Scientist: What surface does this minibinder cover? The target is an AA9 family lytic polysaccharide monooxygenase from leotiomyceta.

Target sequence: MKLSTTFGISVMLAGAGLPGVSGHYVFSKLIVNGEKTNDFEYIRRNSNGYQPTPASDILNDDFRCNQGSMSSAAGTKVYKAEPGAEIGFELAYGATMKHPGPLQIYMSKAPGDVTQYDGSGDWFKVYQEGLCNDISQKGLEDKDWCTWDKNQASFKIPSDLPAGQYLVRVEHIALHRGFSGNAEFYFTCAQIEVGGNGSGDPSPTVKIPGVYQPDDENIHYNIYMHPTSYSLPGPLVWEGGSSGSMGSRSNRAYNSNNVPNTCS

Starting binder, 80 residues: MAKDLSPYKLLKRVDEVEAEGFAEQVKKNIAELKEAKKNATPEELAELKEHAEVFLEFVKFVAKKKGVKEILKLKKEDLL

A model of the two together, with the target as the first chain:
Amino acid sequence: MKLSTTFGISVMLAGAGLPGVSGHYVFSKLIVNGEKTNDFEYIRRNSNGYQPTPASDILNDDFRCNQGSMSSAAGTKVYKAEPGAEIGFELAYGATMKHPGPLQIYMSKAPGDVTQYDGSGDWFKVYQEGLCNDISQKGLEDKDWCTWDKNQASFKIPSDLPAGQYLVRVEHIALHRGFSGNAEFYFTCAQIEVGGNGSGDPSPTVKIPGVYQPDDENIHYNIYMHPTSYSLPGPLVWEGGSSGSMGSRSNRAYNSNNVPNTCS
Amino acid sequence: MAKDLSPYKLLKRVDEVEAEGFAEQVKKNIAELKEAKKNATPEELAELKEHAEVFLEFVKFVAKKKGVKEILKLKKEDLL
Repeated sequence: MKLSTTFGISVMLAGAGLPGVSGHYVFSKLIVNGEKTNDFEYIRRNSNGYQPTPASDILNDDFRCNQGSMSSAAGTKVYKAEPGAEIGFELAYGATMKHPGPLQIYMSKAPGDVTQYDGSGDWFKVYQEGLCNDISQKGLEDKDWCTWDKNQASFKIPSDLPAGQYLVRVEHIALHRGFSGNAEFYFTCAQIEVGGNGSGDPSPTVKIPGVYQPDDENIHYNIYMHPTSYSLPGPLVWEGGSSGSMGSRSNRAYNSNNVPNTCS
Repeated sequence: MAKDLSPYKLLKRVDEVEAEGFAEQVKKNIAELKEAKKNATPEELAELKEHAEVFLEFVKFVAKKKGVKEILKLKKEDLL
């Protein structure tokens, strides 16, 4: 018998059984090289459940890894992975991202044991997903988002990432209410240990909170006027040994000359 | 059905009218939402409810800016 007998009650009761609650979700499973782990086995459990964080609440420390996640950190496992491993995140209950908006993944190196790390250090972006279609003529619609109706997102750990323990923060920003300053943020943090001999110096770095402001133009954003462009929020992606090139594209899925390998 | 009543369509219709015509266009959109409800499948109804919620939030946002106070009194149950 599994020791986590209460997981079903706490996960299910947070409104998961409400037929009318559509479009709310939580990243609960870490996936490594295609192998799924259990709900919140390697992802810090939080007290917000599948509810979003509103844009008005993105300037406090709970915006790092969600409400109550530090109290769960010691009981959350640390996955040992190698550079180049594929790290994925799956939504609970077979949910899909049925809200329009971008997805970002950040990492932050713990100064020591990640299970004691509150995420107050530097964060760097390792992955982003924006638009999978050219919107310059037709304008933006929901299905143009790479994340539309997907259950998962994944990235490969950069080959130059220094060994150590890390928080990995997956975030989907839902823009369906962005026009009024009510964008919604869905995010959780996984705990991993990266091996290998990476000598990279991840940059640019940001603080969370601080990476976004509620009034940022790409967060306080009206998608319903069929805009013909969208700038991805946050810093540029640190590629870390990918192709040996520094810097990265901010809107990969949008550029037909450099279609991202993550748009599928 | 749901594509014609998506937020992209509903919000554009009300955004294109002047303050005087705004309340009338809102009422026309509500009438279309109610008509679509009559034959909606459970999945279509869930989608329609989400569209109505976004629409209500948007029209209250615009109504405040345009000074159309009668729209600010609308409730979610008035739309479907």

Colleague: It covers loops and helices. Binder helix 1 lies against target D142 and the stretch from I223 to H226, while helix 3 reaches target H99, R177 and F179. All the structures and outcomes we discuss are computed, and none is measured.

Scientist: What happens with L11→A in helix 1 and E57→A in helix 3?

Colleague: The pair is predicted to be deleterious, and the binder cannot be placed reliably. Binder L11 originally rests on target Y224. E57 lies against target R177 and F179, forms a salt bridge with R177 and hydrogen-bonds to S180 and N182. Alanine offers neither that reach nor that charge, though either loss could be responsible.

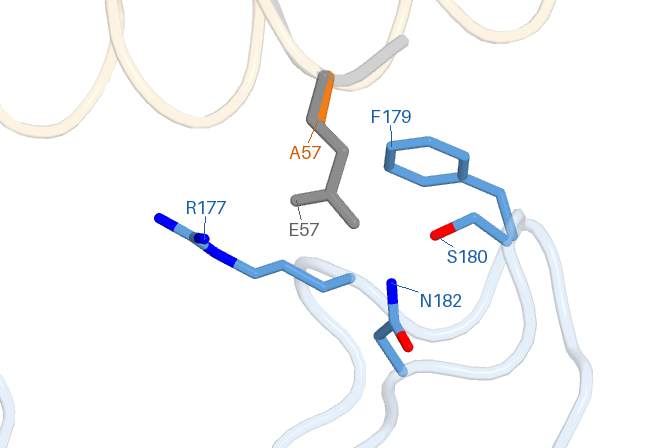
E57→A overlaid on the earlier pose near target R177, F179, S180 and N182, with the old side chain gray, the new one orange and target residues blue. Here and below, any dashes link polar atoms that lie close in one sampled model; some don't hold up in repeat predictions, and the text doesn't count them.

Scientist: And E50→R with E57→V, both in helix 3?

Colleague: The calculation disfavors them, leaving the binding mode uncertain. Binder E50 hydrogen-bonds to target H99, and arginine reverses its charge. Valine at 57 cannot pair with target R177.

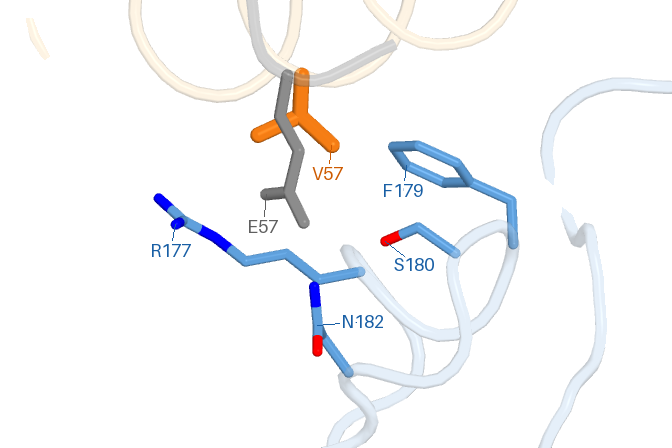
E57→V overlaid on the earlier pose near target R177 and F179.

Scientist: How about Y8→P in helix 1 with E57→K?

Colleague: These are predicted to destabilize the complex, and no dependable pose emerges. Binder Y8 touches target E141, D142, I223, Y224 and H226, and hydrogen-bonds to D142. Proline removes that ring and may distort the helix, while lysine would put a positive charge beside target R177.

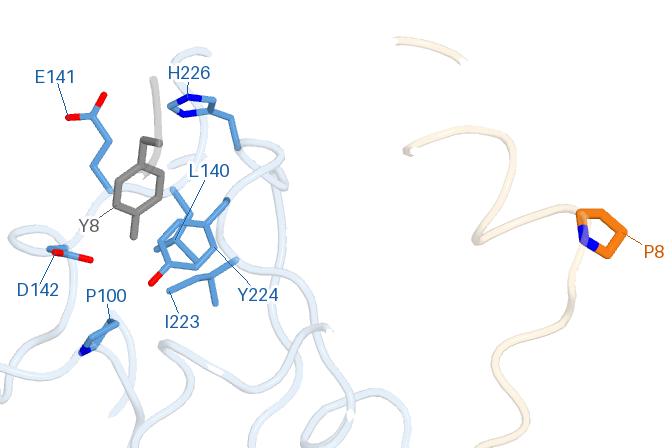
Y8→P overlaid on the earlier pose near target D142, I223, Y224 and H226.

Scientist: What about Y8→M with L11→V?

Colleague: This variant is favored and becomes the parent sequence. Methionine gives up the hydrogen bonds but nestles against target L140, D142, I223 and Y224, and valine keeps touching Y224. The binder shifts, and its D15 trades contact with target M225 for a hydrogen bond to H226. A flexible, nonpolar side chain may suit this patch, but the two mutations are not separated.

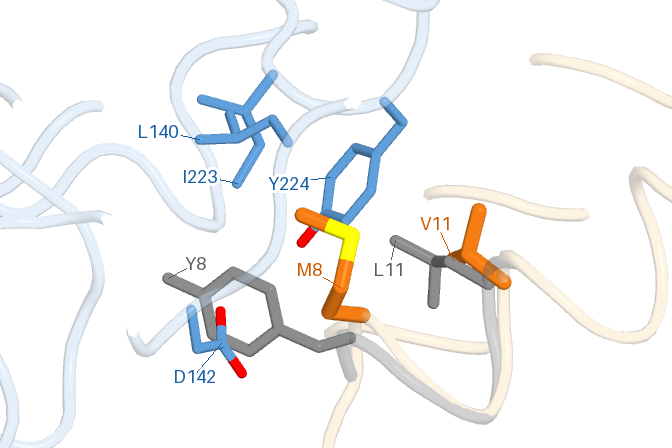
Y8→M and L11→V near target L140, D142, I223 and Y224, with the old binder overlaid on the new pose.

Scientist: How do E50→D and F61→E fare in helix 3?

Colleague: They are predicted to be deleterious. In the parent, binder E50 hydrogen-bonds to target H24 and H99, although it sits near the like-charged E184. As the binder moves, the shorter aspartate pairs with target R177 instead. Position 61 loses its contact with target F179, plausibly because an acid is a poor partner for that ring.

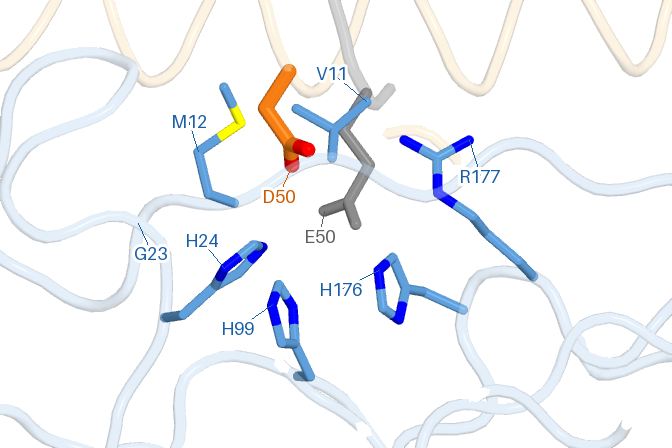
E50→D near target H24, H99 and R177.

Scientist: Suppose E50→R comes with E57→A?

Colleague: The calculation strongly disfavors that and settles on no clear arrangement. Both acids go, one serving the target's histidines and the other its R177. The new arginine might also repel R177.

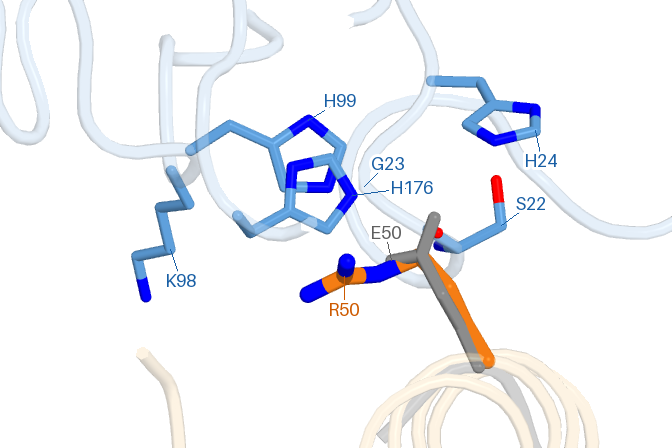
E50→R overlaid on the earlier pose near target H24 and H99.

Scientist: And E43→Y with E57→D, also in helix 3?

Colleague: The combination is disfavored. Binder E43 only grazes target L13 and V21, whereas tyrosine rests on V21. Aspartate keeps the salt bridge to target R177 but loses glutamate's packing against it, so length may matter as well as charge.

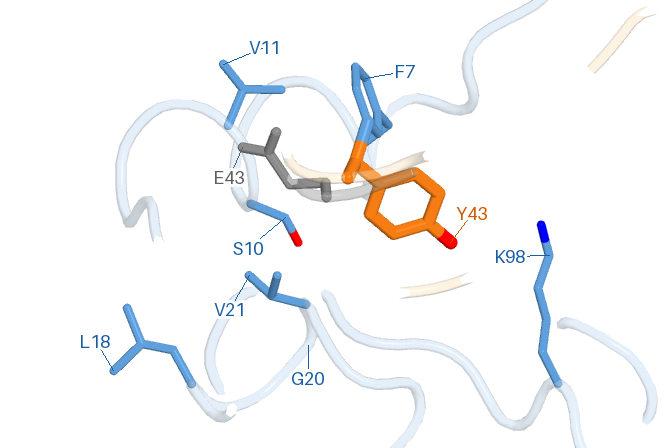
E43→Y near target L18 and V21.

Scientist: What of S6→E, in the loop before helix 1, with E50→F?

Colleague: They are predicted to destabilize the complex greatly, leaving the binder's position unresolved. Binder S6 brushes target D142, so glutamate could bring like charges together. Phenylalanine cannot reproduce E50's hydrogen bonds to target H24 and H99.

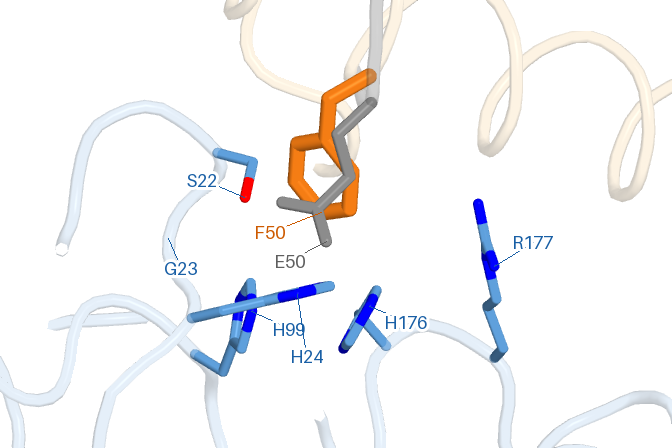
E50→F near target H24, H99 and R177.

Scientist: What follows from E53→A and F58→K in helix 3?

Colleague: That variant is predicted to be highly deleterious, with no trustworthy placement. Alanine removes binder E53's salt bridge to target R177. Binder F58 lies against target F179 and Y224, an aromatic setting that probably suits lysine poorly.

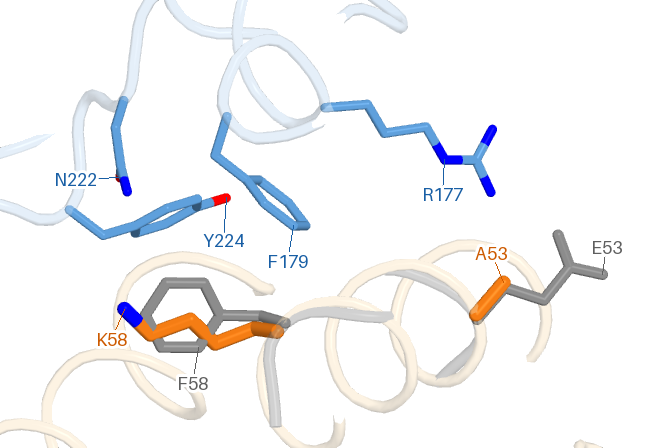
F58→K and E53→A overlaid on the earlier pose near target R177, F179 and Y224.

Scientist: And E50→D with F58→L?

Colleague: Both together are strongly disfavored, and the docking becomes uncertain. Aspartate may fall short of the target's histidines. Leucine stays hydrophobic but lacks the broad ring that meets target F179 and Y224.

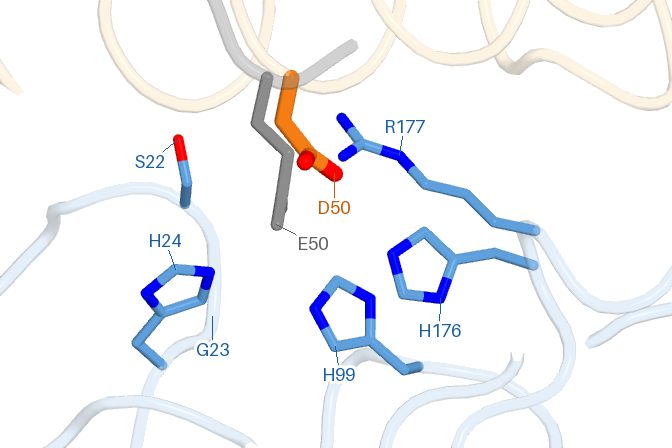
E50→D near target H24, H99 and R177.

Scientist: What if F58→L comes with D15→A in helix 1?

Colleague: The calculation heavily disfavors this too, and finds no reliable pose. Alanine cannot make binder D15's hydrogen bond to target H226. Every variant that replaces F58 fares badly, which suggests the ring matters, although it never changes alone.

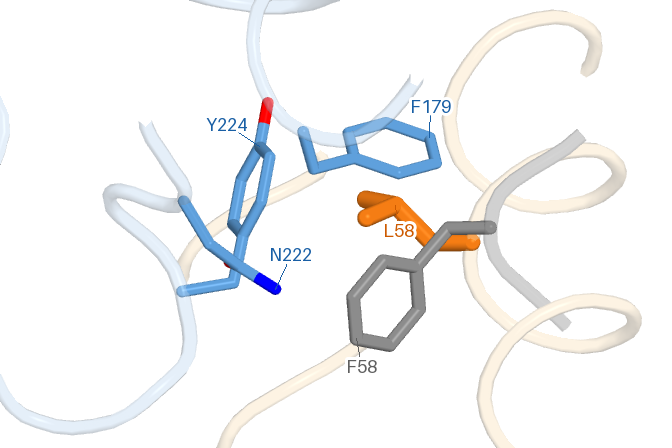
F58→L near target F179, N222 and Y224.

Scientist: What do A19→P and G21→N do in helix 2?

Colleague: They are predicted to be beneficial and are carried forward. Neither binder position touches the target consistently, before or after, so contacts do not explain the gain. An effect on the binder's own fold is possible.

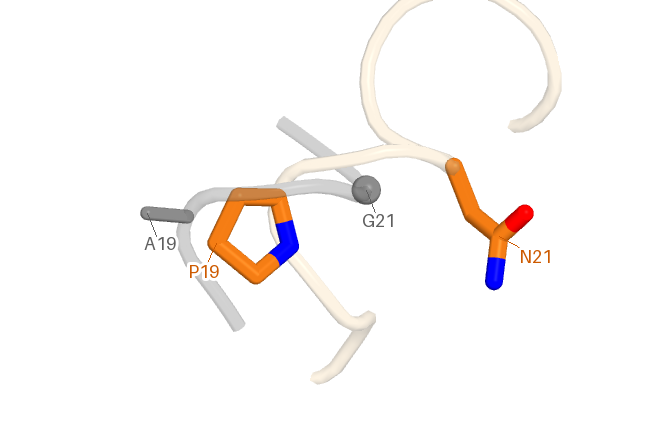
A19→P and G21→N, with no target residue close enough to be drawn.

Scientist: How about M8→A, E43→L and the loop mutation K75→R?

Colleague: The trio is predicted to destabilize the complex substantially. Binder M8 touches target L140, I223 and Y224, but alanine reaches only Y224, and binder K12 loses a hydrogen bond to L140's backbone. Leucine at 43 gains contact with target V21, while position 75 stays off the interface. The lost packing at 8 is the likeliest cause.

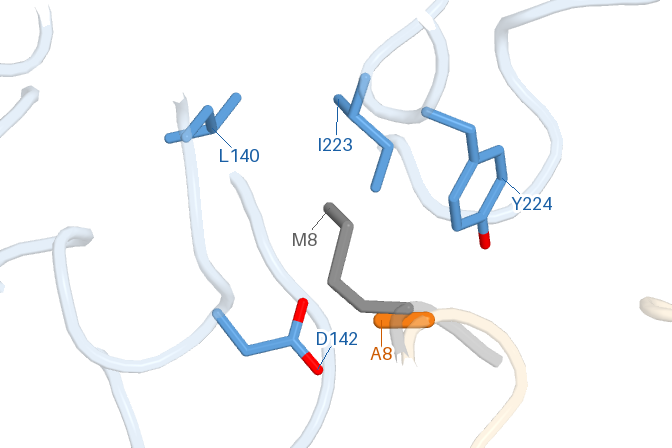
M8→A near target L140, D142, I223 and Y224.

Scientist: And V11→Y in helix 1 with A46→E in helix 3?

Colleague: They are strongly disfavored. Tyrosine touches target Y224, as valine does, but the binder shifts. Where binder A46 rests on target V21, glutamate merely skims S22.

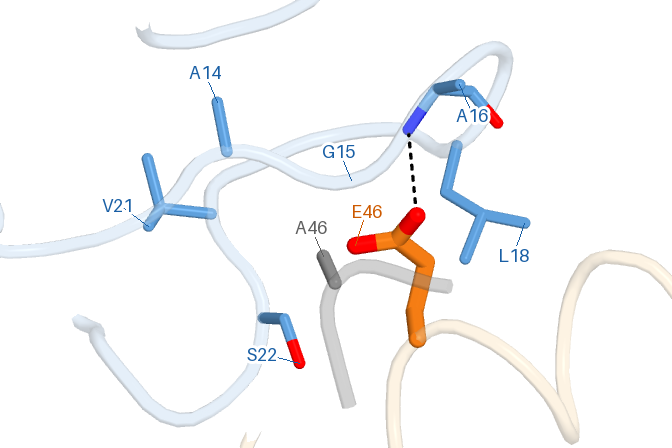
A46→E near target V21 and S22.

Scientist: What about V11→Y and A46→E together with V26→I in helix 2?

Colleague: This variant is predicted to stabilize the complex and becomes the parent sequence. Binder Y11 meets target Y224, and E46 now rests on target V21. Binder M8 and K12 leave target L140 and pack against H226, which hydrogen-bonds to M8's backbone instead of to D15. Only V26→I distinguishes this from the previous variant, so it makes the difference in this background. It has no steady contact with the target, so it may act through the binder's internal packing.

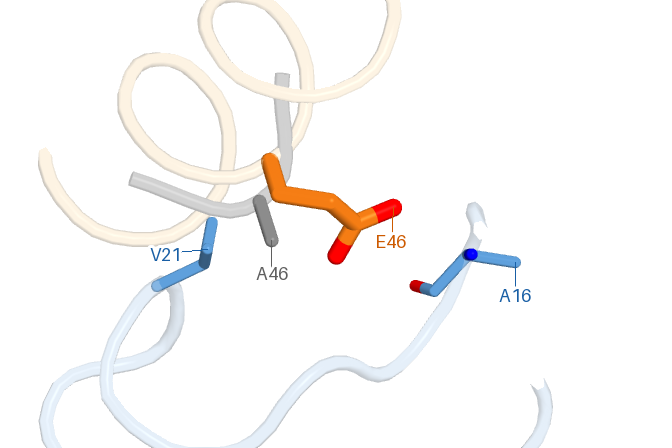
A46→E near target A16 and V21.

Scientist: How do A23→P and L33→M in helix 2 fare with V59→L in helix 3?

Colleague: They are predicted to be markedly deleterious. None of these binder positions holds a contact with the target in either design, so the interface offers no explanation. Proline may disrupt helix 2, or the other mutations may disturb the fold.

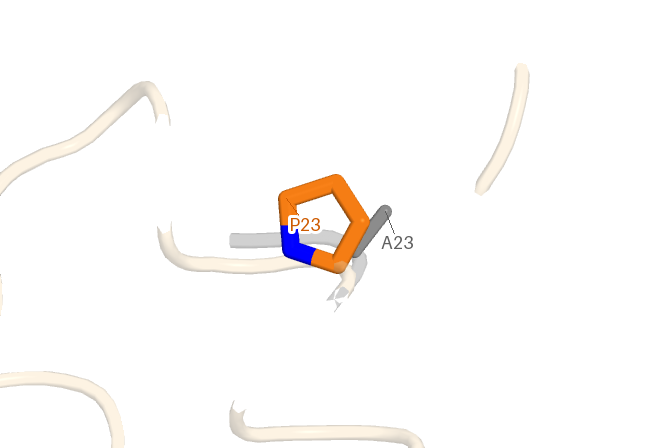
A23→P with the old binder overlaid on the new pose and no target residue close enough to be drawn.

Scientist: And P7→E and K12→R in helix 1, with V54→A in helix 3?

Colleague: The calculation strongly disfavors them and cannot position the binder with confidence. In the parent, binder P7 touches target Y224, K12 lies along M225 and H226, and V54 meets R177. Adding charge at 7, reshaping 12 or shrinking 54 could each spoil that fit.

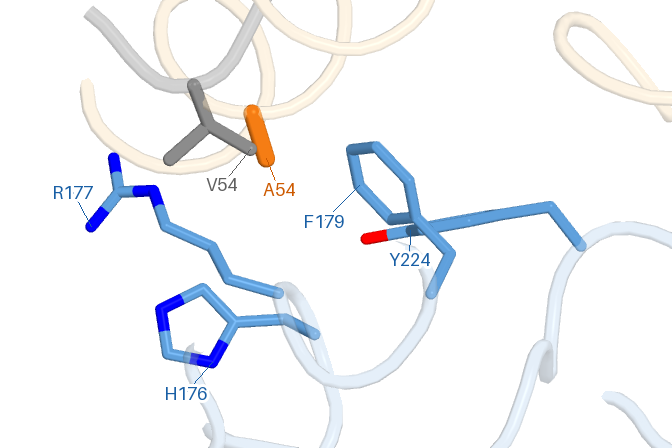
V54→A near target R177, F179 and Y224.

Scientist: Which design comes out best overall?

Colleague: The one carrying Y8→M, L11→Y (by way of valine), A19→P, G21→N, V26→I and A46→E. It is strongly favored over the start, and its interface is predicted with confidence.

Final binder: MAKDLSPMKLYKRVDEVEPENFAEQIKKNIAELKEAKKNATPEELEELKEHAEVFLEFVKFVAKKKGVKEILKLKKEDLL

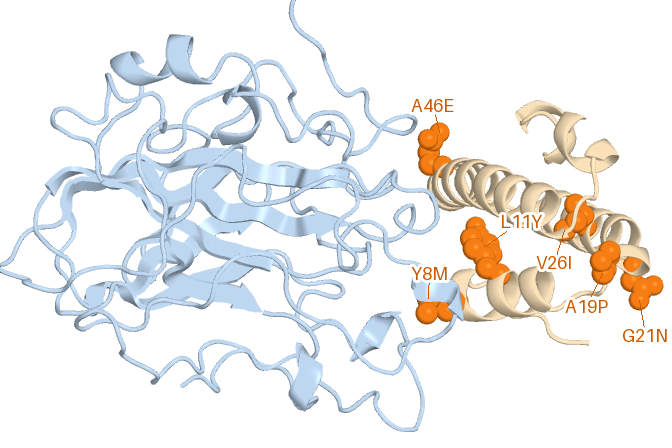
The whole final complex, with the target pale blue, the binder pale orange and side chains that differ from the start as orange spheres.

Scientist: So what does this target want from a binder?

Colleague: The predictions favor nonpolar and aromatic packing around target Y224 and F179. Binder P7, M8, Y11 and F58 surround Y224, while F58 and F61 cover F179. Binder M8, K12 and D15 cover the neighboring target M225 and H226, with position 8 apparently needing a sizeable side chain.

They also favor glutamates at binder 53 and 57 to pair with target R177, with V54 packed alongside, and a glutamate at 50 to reach target H99. Binder E43 and E46 rest on target V21, though the benefit of E46 and Y11 is unclear, since that pair is favored only with I26.

The calculations argue against shortening, neutralizing or reversing the acids at 50 and 57, replacing the rings at 58 and 61, or putting alanine or proline at 8. Those mutations all come in combinations, so their individual costs are inferred. Helix 2 also deserves care, because it changes the predicted outcome even at positions away from the target.